Q: How can a nanobody grip a site where greasy side chains on strands lie beside loops carrying both positive and negative charge?

A: That is the problem posed by hydroxyisourate hydrolase from Alicyclobacillus. Every structure and outcome here is computed, not measured.

Q: The target sequence is: MGDRDMMSGCITTHILDLAQGLPAGGIEVELWRLVPQREPYRVCKCRTGPDGRPPQPLSEGHAIETGEYEIVLHTKAYYAATGGLFSAETIFPVARVRFHINDPSQHYHIPVLITPSSFTAYRGS

The starting nanobody is: QVQLQESGGGLVQAGGSLRLSCAASGSSIGYNPVTWYRQAPGKQREWVATMVSETNLVYASSVEGRFTLSRDNAKNTVYLQMNSLKPEDTAVYYCNLYKGSDFYWGQGTQVTVSS

In silico complex, binder last:
């Protein structure tokens, strides 16, 4: 009966390629944990599936702590792999999205909208 | 399910203005991103602008300063005000809603800017 509580908190993302009007399938995603006065450490590294989503949450359950996290997207490599259509326009080697978790029991869904020259993140519903 | 309908396109002379509407039915737009794309004949679809939220608006460099997004929640509609139009803005304009795991597309509205 306590299994529901272990599944409550999670960090998820969804990467949307605005330039092509498609989910960003195959983009490399990392989640990092930043703790004051300690070296940052990587929580996970994965690639999105064809739907632009990591195959599993970036972090979930008791692993999530109050504090600072950072999503890192390998946007330049992603656009380079699209047959070179946008590679000359890509100016960000990676896109970094720093955010704060106040309540580890909540779902933090952080979609990121990307173009070769821009990225925008927000907390989704 | 959600259906989107663009309107407000037409023929206008360079330097003129048009306002496009993207009206949603079947469900509320809510807090979901709404994006305008355009596609000219023989060209790839081009991103124009995205309303991430009412206060987070992002524009392609080719239209920044000339195009403005807004919304009317009561009408469940997002607008694209297009000023200082150029012949290069000639295209079919599409709105797109990202809601849940899905993209919803309208059928498009033609904008033609004559020199």
């Amino acid at each position: 009966m306590g299994d529901r509580d272990m599944m409550s908190g999670c960090i998820t993302t969804h990467i949307l390629d605005l330039a092509q009007g498609l989910p960003a399938g195959g983009i490399e995603v990392e989640l990092w944990r930043l703790v004051p006065q300690r070296e940052p450490y990587r929580v996970c590294k994965c690639r999105t599936g064809p739907d632009g989503r990591p195959p599993q949450p970036l972090s979930e359950g008791h692993a999530i702590e109050t504090g600072e996290y950072e999503i890192v997207l390998h946007t330049k490599a992603y656009y380079a792999a699209t047959g070179g259509l946008f590679s000359a326009e890509t100016i960000f080697p990676v896109a970094r999205v720093r955010f704060h978790i106040n309540d580890p029991s909540q779902h933090y869904h952080i979609p990121v909208l990307i173009t070769p020259s821009s990225f925008t993140a927000y907390r989704g519903s | 399910q959600v259906q989107l309908q663009e309107s407000g396109g037409g023929l206008v002379q360079a330097g003129g203005s048009l306002r496009l509407s993207c009206a949603a039915s079947g469900s509320s737009i809510g807090y979901n991103p709404v994006t305008w794309y355009r596609q000219a004949p023989g060209k790839q679809r081009e991103w124009v602008a995205t309303m991430v939220s009412e206060t987070n608006l992002v524009y392609a460099s080719s239209v920044e300063g000339r195009f403005t997004l807004s919304r009317d929640n009561a009408k469940n509609t997002v607008y694209l005000q297009m000023n200082s139009l150029k012949p290069e803005d000639t295209a079919v304009y599409y709105c797109n809603l990202y809601k849940g795991s899905d993209f919803y597309w309208g059928q498009g509205t033609q904008v033609t800017v004559s020199s």

With each chain numbered sequentially, where do they meet?

A: The binder's framework residues Tyr37 and Arg45 hydrogen-bond to the target's backbone at Leu18 and Gln20, while its Trp47 rests on Leu18 and Thr115. The three CDR loops also reach the target. Each variant is compared with the template, the best design so far. Swapped residues are always the binder's, and the residues they touch are the target's.

Q: Consider Pro33Leu + Val52Ile. Pro33 in CDR1 lies against Tyr122, and Val52 in CDR2 against Leu113, Thr120 and Tyr122. Does this raise, lower or preserve predicted binding?

A: It raises it, making this the template. Leu33 grazes Leu16, Leu113 and Tyr122, while Ile52 packs against the latter two. Larger hydrocarbon groups plausibly suit this greasy patch, though neither swap can be credited alone.

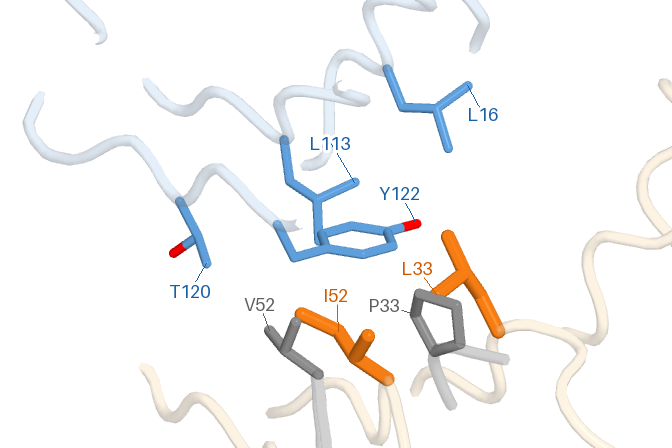
Pro33Leu + Val52Ile near Leu16, Leu113, Thr120 and Tyr122, with old side chains gray, new ones orange and target residues blue. Each close-up shows one of several predicted models, with close polar atoms joined by dashes; the discussion ignores those that don't recur across predictions.

Q: Ile52 sits on Leu113 and Tyr122. Will Ile52Pro let the binder engage more strongly?

A: No, less strongly by prediction, and no reliable arrangement emerges. Proline may distort CDR2's backbone.

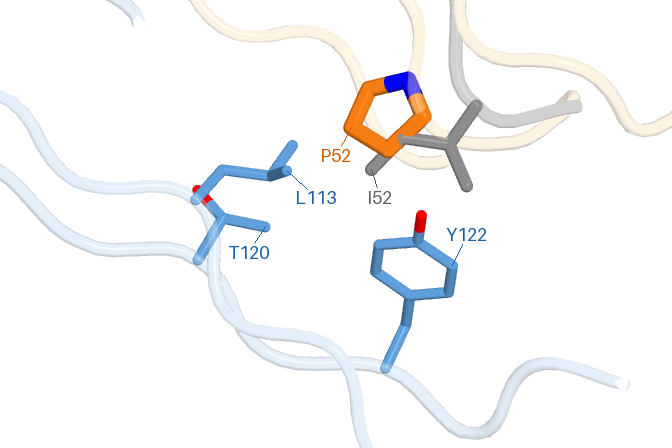
Ile52Pro near Leu113, Thr120 and Tyr122.

Q: Val58 in CDR2 leans on Thr120, while Ser101 in CDR3 has no steady partner. How does Val58Thr + Ser101Lys affect the thermodynamic favourability of binding?

A: It is predicted to be about unchanged, so the template stays. Thr58 hydrogen-bonds to Thr120, and Lys101 brushes Asp51. Such polar contacts may only repay the cost of shedding water.

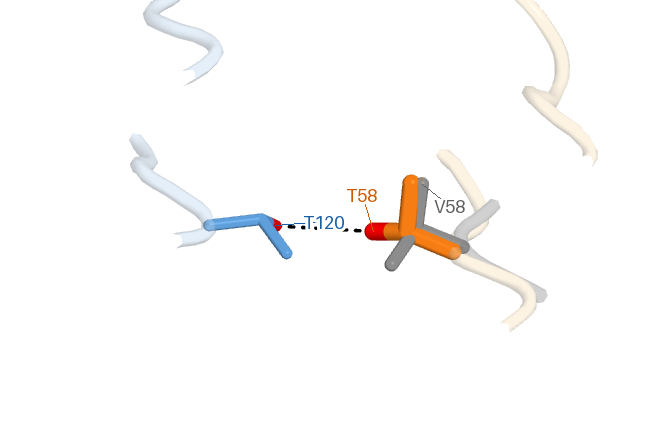
Val58Thr beside Thr120.

Q: Consider Ile52Leu + Tyr98Leu. Ile52 covers Leu113 and Tyr122; Tyr98 in CDR3 hydrogen-bonds to His14 and packs against it and Leu16. What happens to binding?

A: It falls sharply in the prediction. With no trustworthy complex, contacts cannot say which swap is responsible.

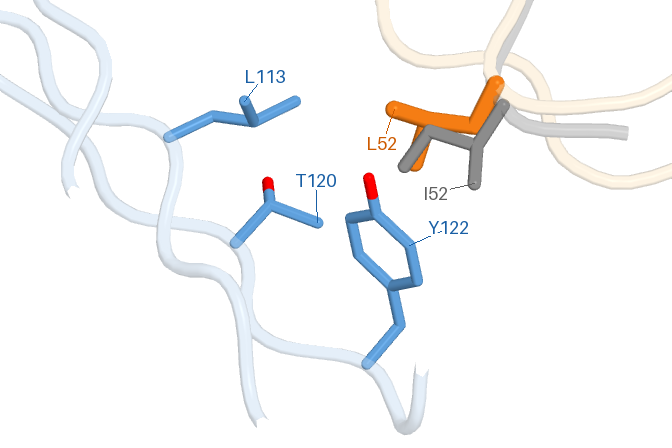
Ile52Leu near Leu113, Thr120 and Tyr122.

Q: In CDR2, Thr50 skims Leu18 and Leu113, and Asn56 skims Tyr122. Will Thr50Ile + Asn56Phe strengthen engagement?

A: No, predicted binding is far weaker, and the binder's placement becomes uncertain. Light contact need not mean there is room for bulk.

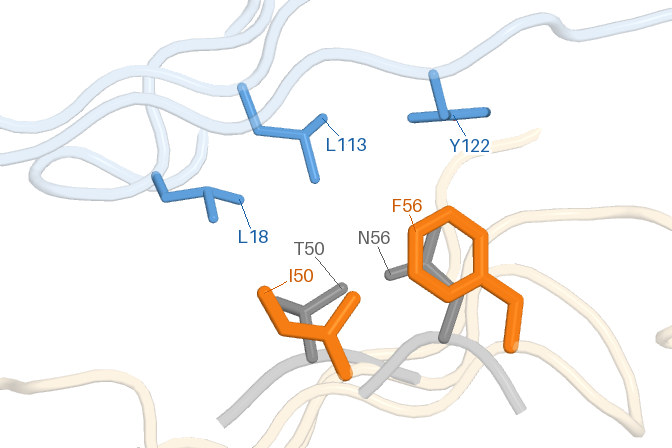
Thr50Ile + Asn56Phe near Leu18, Leu113 and Tyr122.

Q: Leu33 grazes Leu16, Leu113 and Tyr122, and Ser101 has no lasting contact. How does Leu33Trp + Ser101Arg affect favourability?

A: It goes down in the prediction. Trp33 packs against His14, Leu16, Pro111, Leu113 and Tyr122, also hydrogen-bonding to Tyr122. Arg101 forms a salt bridge with Asp51 but nears the positive Arg53, and the binder's Tyr98 loses its His14 hydrogen bond and Leu16 packing. Crowding and repulsion may outweigh the gains.

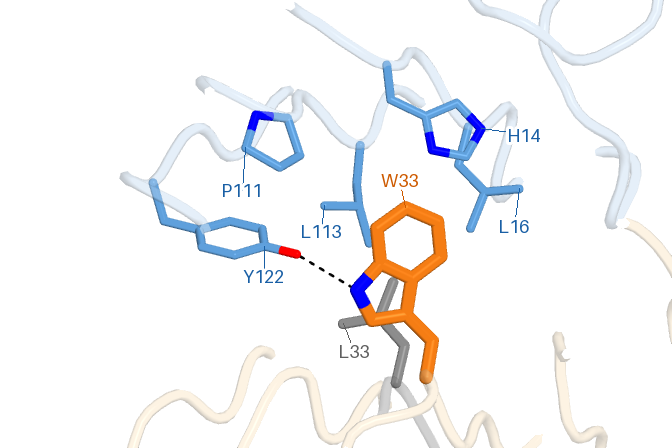
Leu33Trp among His14, Leu16, Pro111, Leu113 and Tyr122.

Q: Consider Ile52Phe + Ser101Thr, with Ile52 on Leu113 and Tyr122 and Ser101 essentially free. Does binding rise, fall or hold?

A: It is predicted to fall steeply, with no dependable fit. A rigid ring may be too large at 52, although that swap is not isolated.

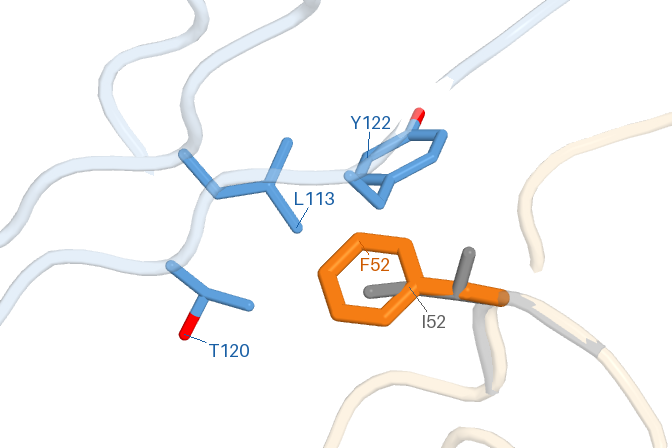
Ile52Phe near Leu113, Thr120 and Tyr122, laid onto the earlier design's pose.

Q: Tyr98 contacts His14 and Leu16, and Phe103 in CDR3 lies over Gly21, Leu22 and Pro23. Will Tyr98Leu + Phe103Leu tighten the grip?

A: No, predicted binding is about as strong, and the template stands. Leu98 meets His14, Leu103 meets Leu16 and Leu22, and the binder's Gly100 backbone gains a hydrogen bond to Arg53. Nonpolar cover seems able to replace the rings.

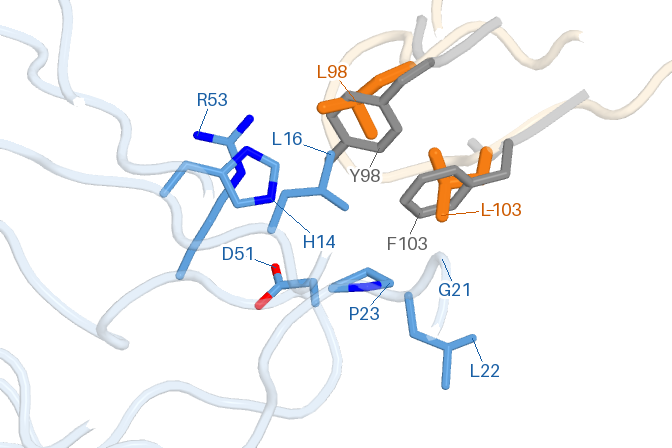
Tyr98Leu + Phe103Leu near His14, Leu16, Leu22, Pro23 and Arg53.

Q: Thr50 lightly touches Leu18 and Leu113, while Tyr98 rests on His14 and Leu16. How does Thr50Glu + Tyr98Lys affect favourability?

A: The predicted value drops greatly, and no convincing complex forms. Burying charges against leucines probably costs hydration with little in return.

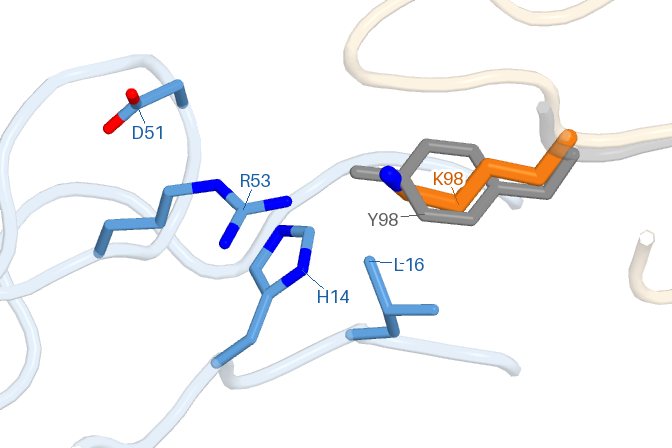
Tyr98Lys near His14, Leu16, Asp51 and Arg53, laid onto the earlier design's pose.

Q: Consider Val58Ile, where valine presses on Thr120. Does it raise, lower or preserve binding?

A: It raises predicted binding and becomes the template. Ile58 keeps the same partner, so its extra carbon perhaps fills the space more snugly.

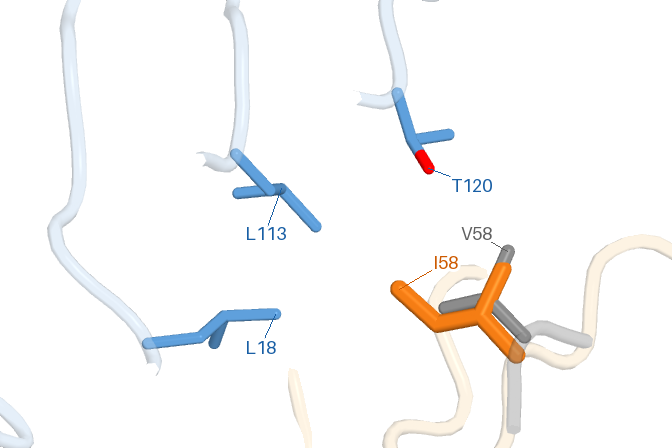
Val58Ile near Leu18, Leu113 and Thr120.

Q: Thr50 skims Leu18 and Leu113, and Ile58 sits on Thr120. Will Thr50Tyr + Ile58Leu make engagement stronger?

A: No, much weaker by prediction. Tyr50 packs against Leu18, Leu113 and Thr120, hydrogen-bonding to Thr120, while Leu58 only brushes Ser118. The binder's Ser101 gains a hydrogen bond to Arg53, but its Ile52 loses Leu113 and its Phe103 loses Gly21. The ring may displace useful neighbours.

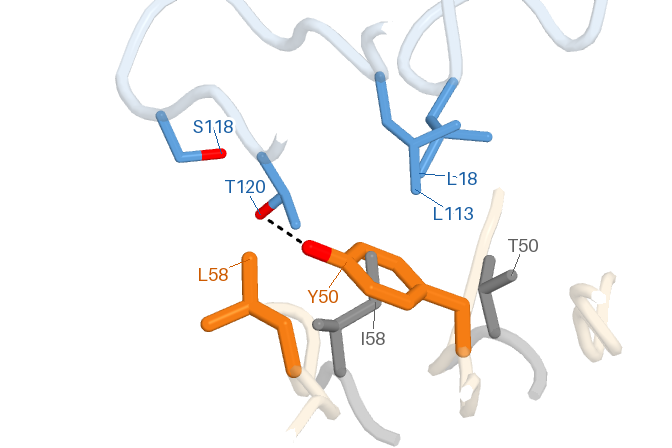
Thr50Tyr + Ile58Leu near Leu18, Leu113, Ser118 and Thr120.

Q: Leu33 makes glancing contact with Leu16, Leu113 and Tyr122. How does Leu33Ile affect favourability?

A: It is predicted to drop a long way. Ile33 still grazes Leu113 and Tyr122 but misses Leu16, which hardly explains so large an effect. Branching next to the backbone may be awkward here.

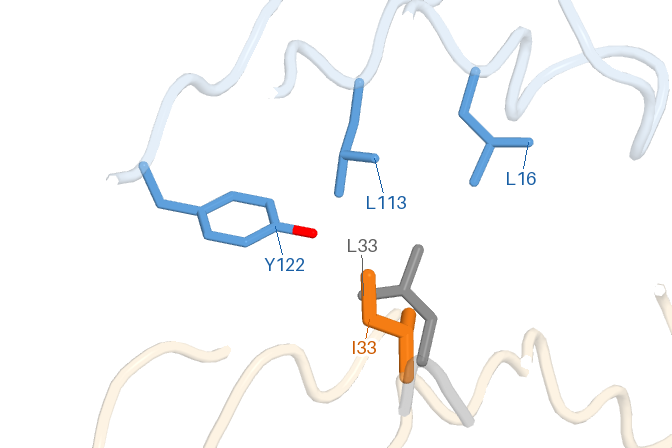
Leu33Ile near Leu16, Leu113 and Tyr122.

Q: Consider Thr35Asp + Tyr98Arg. Thr35 in CDR1 just reaches Leu18, and Tyr98 engages His14 and Leu16. Which way does binding move?

A: Far down, in the prediction. Asp35 still brushes Leu18, and Arg98 lies on Leu16 without the His14 contact. Both charges face hydrocarbon, which probably makes them costly to bury.

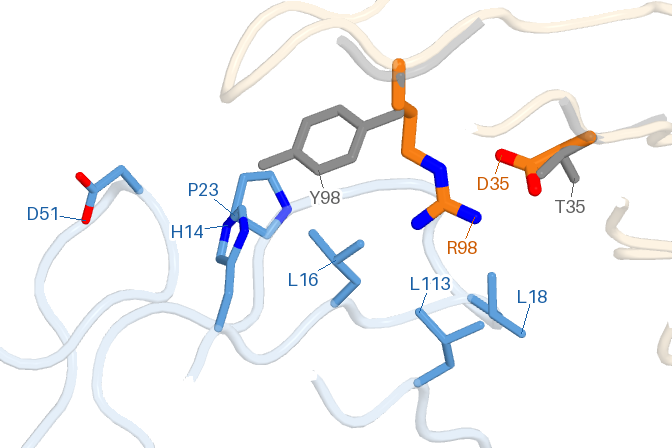
Thr35Asp + Tyr98Arg near His14, Leu16 and Leu18.

Q: Leu33 grazes Leu16, Leu113 and Tyr122, and in this template Ser101 faintly contacts Arg53. Will Leu33Asp + Ser101Trp bind more strongly?

A: No, it is expected to bind far less strongly, and its position is unresolved. A carboxylate in the greasy patch or a bulky ring by the charged loop could be responsible.

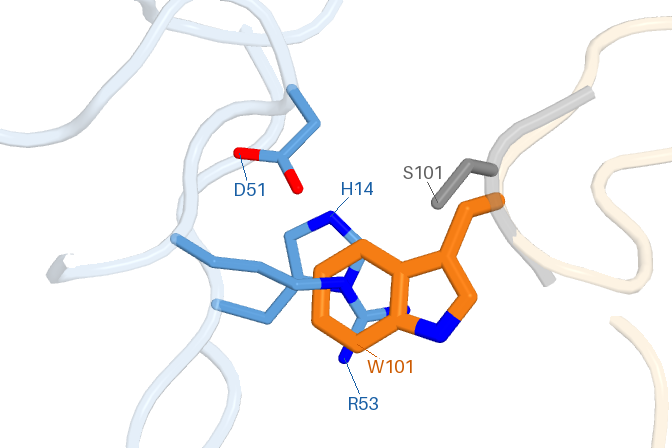
Ser101Trp near His14, Asp51 and Arg53, laid onto the earlier design's pose.

Q: Leu33 and Thr50 both skim Leu113, with Leu33 also near Leu16 and Tyr122 and Thr50 near Leu18. How does Leu33Tyr + Thr50Trp affect favourability?

A: Predicted favourability plunges, with no credible arrangement. Two large rings may compete for limited space.

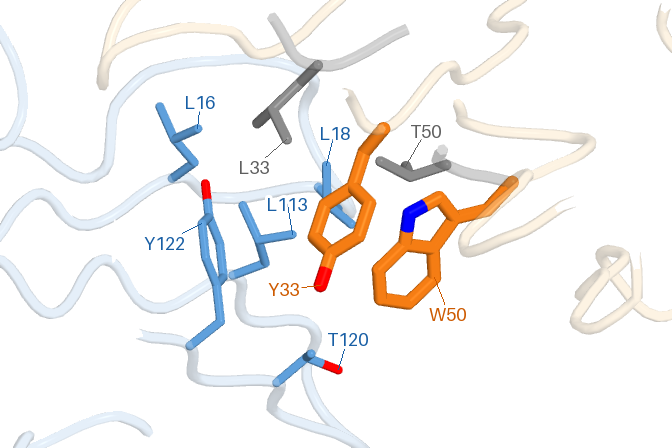
Leu33Tyr + Thr50Trp near Leu16, Leu18, Leu113, Thr120 and Tyr122.

Q: Consider Tyr98Leu alone, replacing the residue that hydrogen-bonds to His14 and packs against it and Leu16. Does it raise, lower or preserve binding?

A: It roughly preserves predicted binding, so the template keeps tyrosine. Leu98 rests on Leu16, and the binder's Ser101 gains a hydrogen bond to Arg53. Tyrosine's hydroxyl looks dispensable, which suggests that Ile52Leu drove the earlier paired loss.

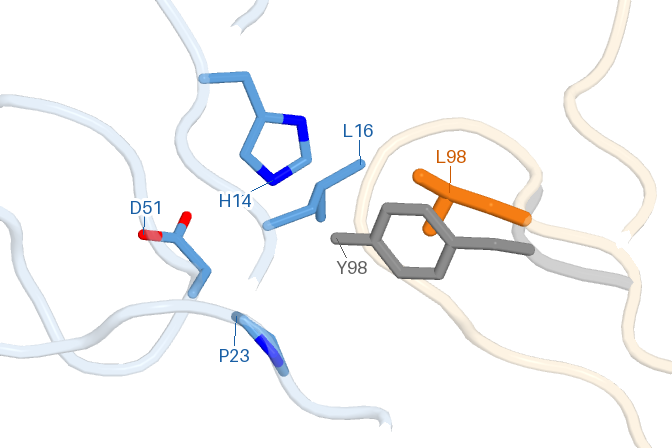
Tyr98Leu near His14, Leu16, Pro23 and Asp51.

Q: Ser101 brushes Arg53, and Phe103 covers Gly21, Leu22 and Pro23. Will Ser101Asp + Phe103Ile let the binder engage more strongly?

A: Yes, more strongly by prediction, and this becomes the template. Asp101 forms a salt bridge with Arg53, despite the like-charged Asp51 nearby, and Ile103 packs against Leu22. The charge pairing is a plausible cause, but the swaps are not separated.

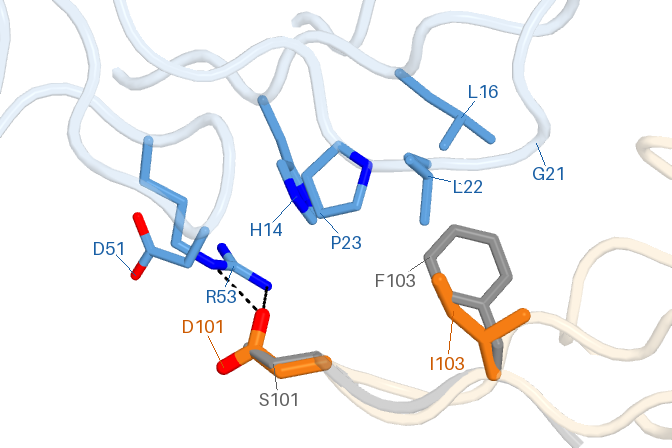
Ser101Asp + Phe103Ile near Gly21, Leu22, Pro23, Asp51 and Arg53.

Q: Leu33 lightly meets Leu16, Leu113 and Tyr122, and Asp101 pairs with Arg53 close to Asp51. How does Leu33Tyr + Asp101Tyr affect favourability?

A: It goes down sharply in the prediction, leaving no reliable complex. Tyrosine cannot keep the salt bridge, and a ring may crowd position 33.

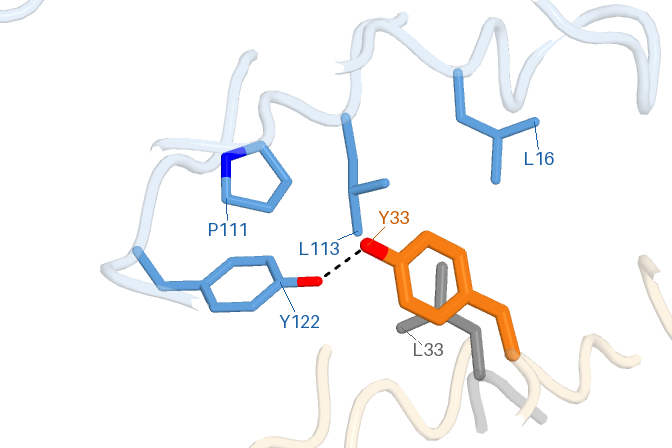
Leu33Tyr near Leu16, Pro111, Leu113 and Tyr122.

Q: Which design comes out best overall?

A: The one carrying Pro33Leu + Val52Ile + Val58Ile + Ser101Asp + Phe103Ile. It is predicted to bind far better than the start, with moderate confidence in its interface.

Its sequence is: QVQLQESGGGLVQAGGSLRLSCAASGSSIGYNLVTWYRQAPGKQREWVATMISETNLIYASSVEGRFTLSRDNAKNTVYLQMNSLKPEDTAVYYCNLYKGDDIYWGQGTQVTVSS

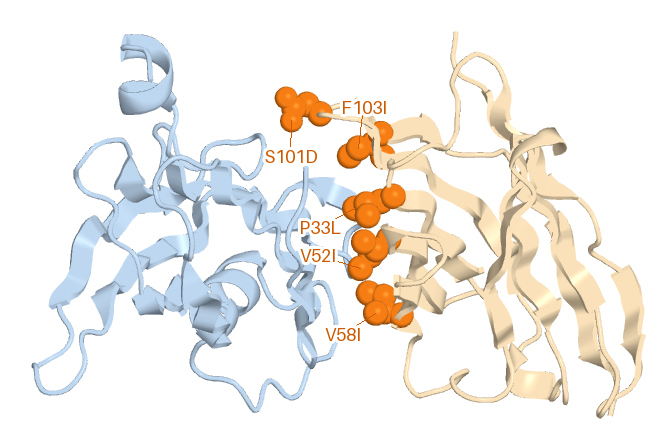
The final complex, with the target pale blue, the binder pale orange and side chains that differ from the start as orange spheres.

Q: What does this target want from a binder?

A: The predictions favor closely fitted, medium-sized nonpolar side chains on the binder: Ile52 against the target's Leu113 and Tyr122, Ile58 against Thr120, and Ile103 against Leu22. Leucine is preferred at 33 despite its light contacts. Position 98 takes tyrosine or leucine over the target's His14 and Leu16, and the best design places aspartate at 101 opposite Arg53. The binder's Tyr37, Arg45 and Trp47, never varied, still hold the target around Leu18, Gln20, Gly21 and Thr115.

The predictions argue against charges facing the leucines, rings at 33 or 52, and anything larger than threonine at 50, though that evidence comes from paired swaps. They also disfavor proline at 52 and isoleucine at 33. Shape seems to matter as much as greasiness, and new contacts are best sought where they leave existing packing intact.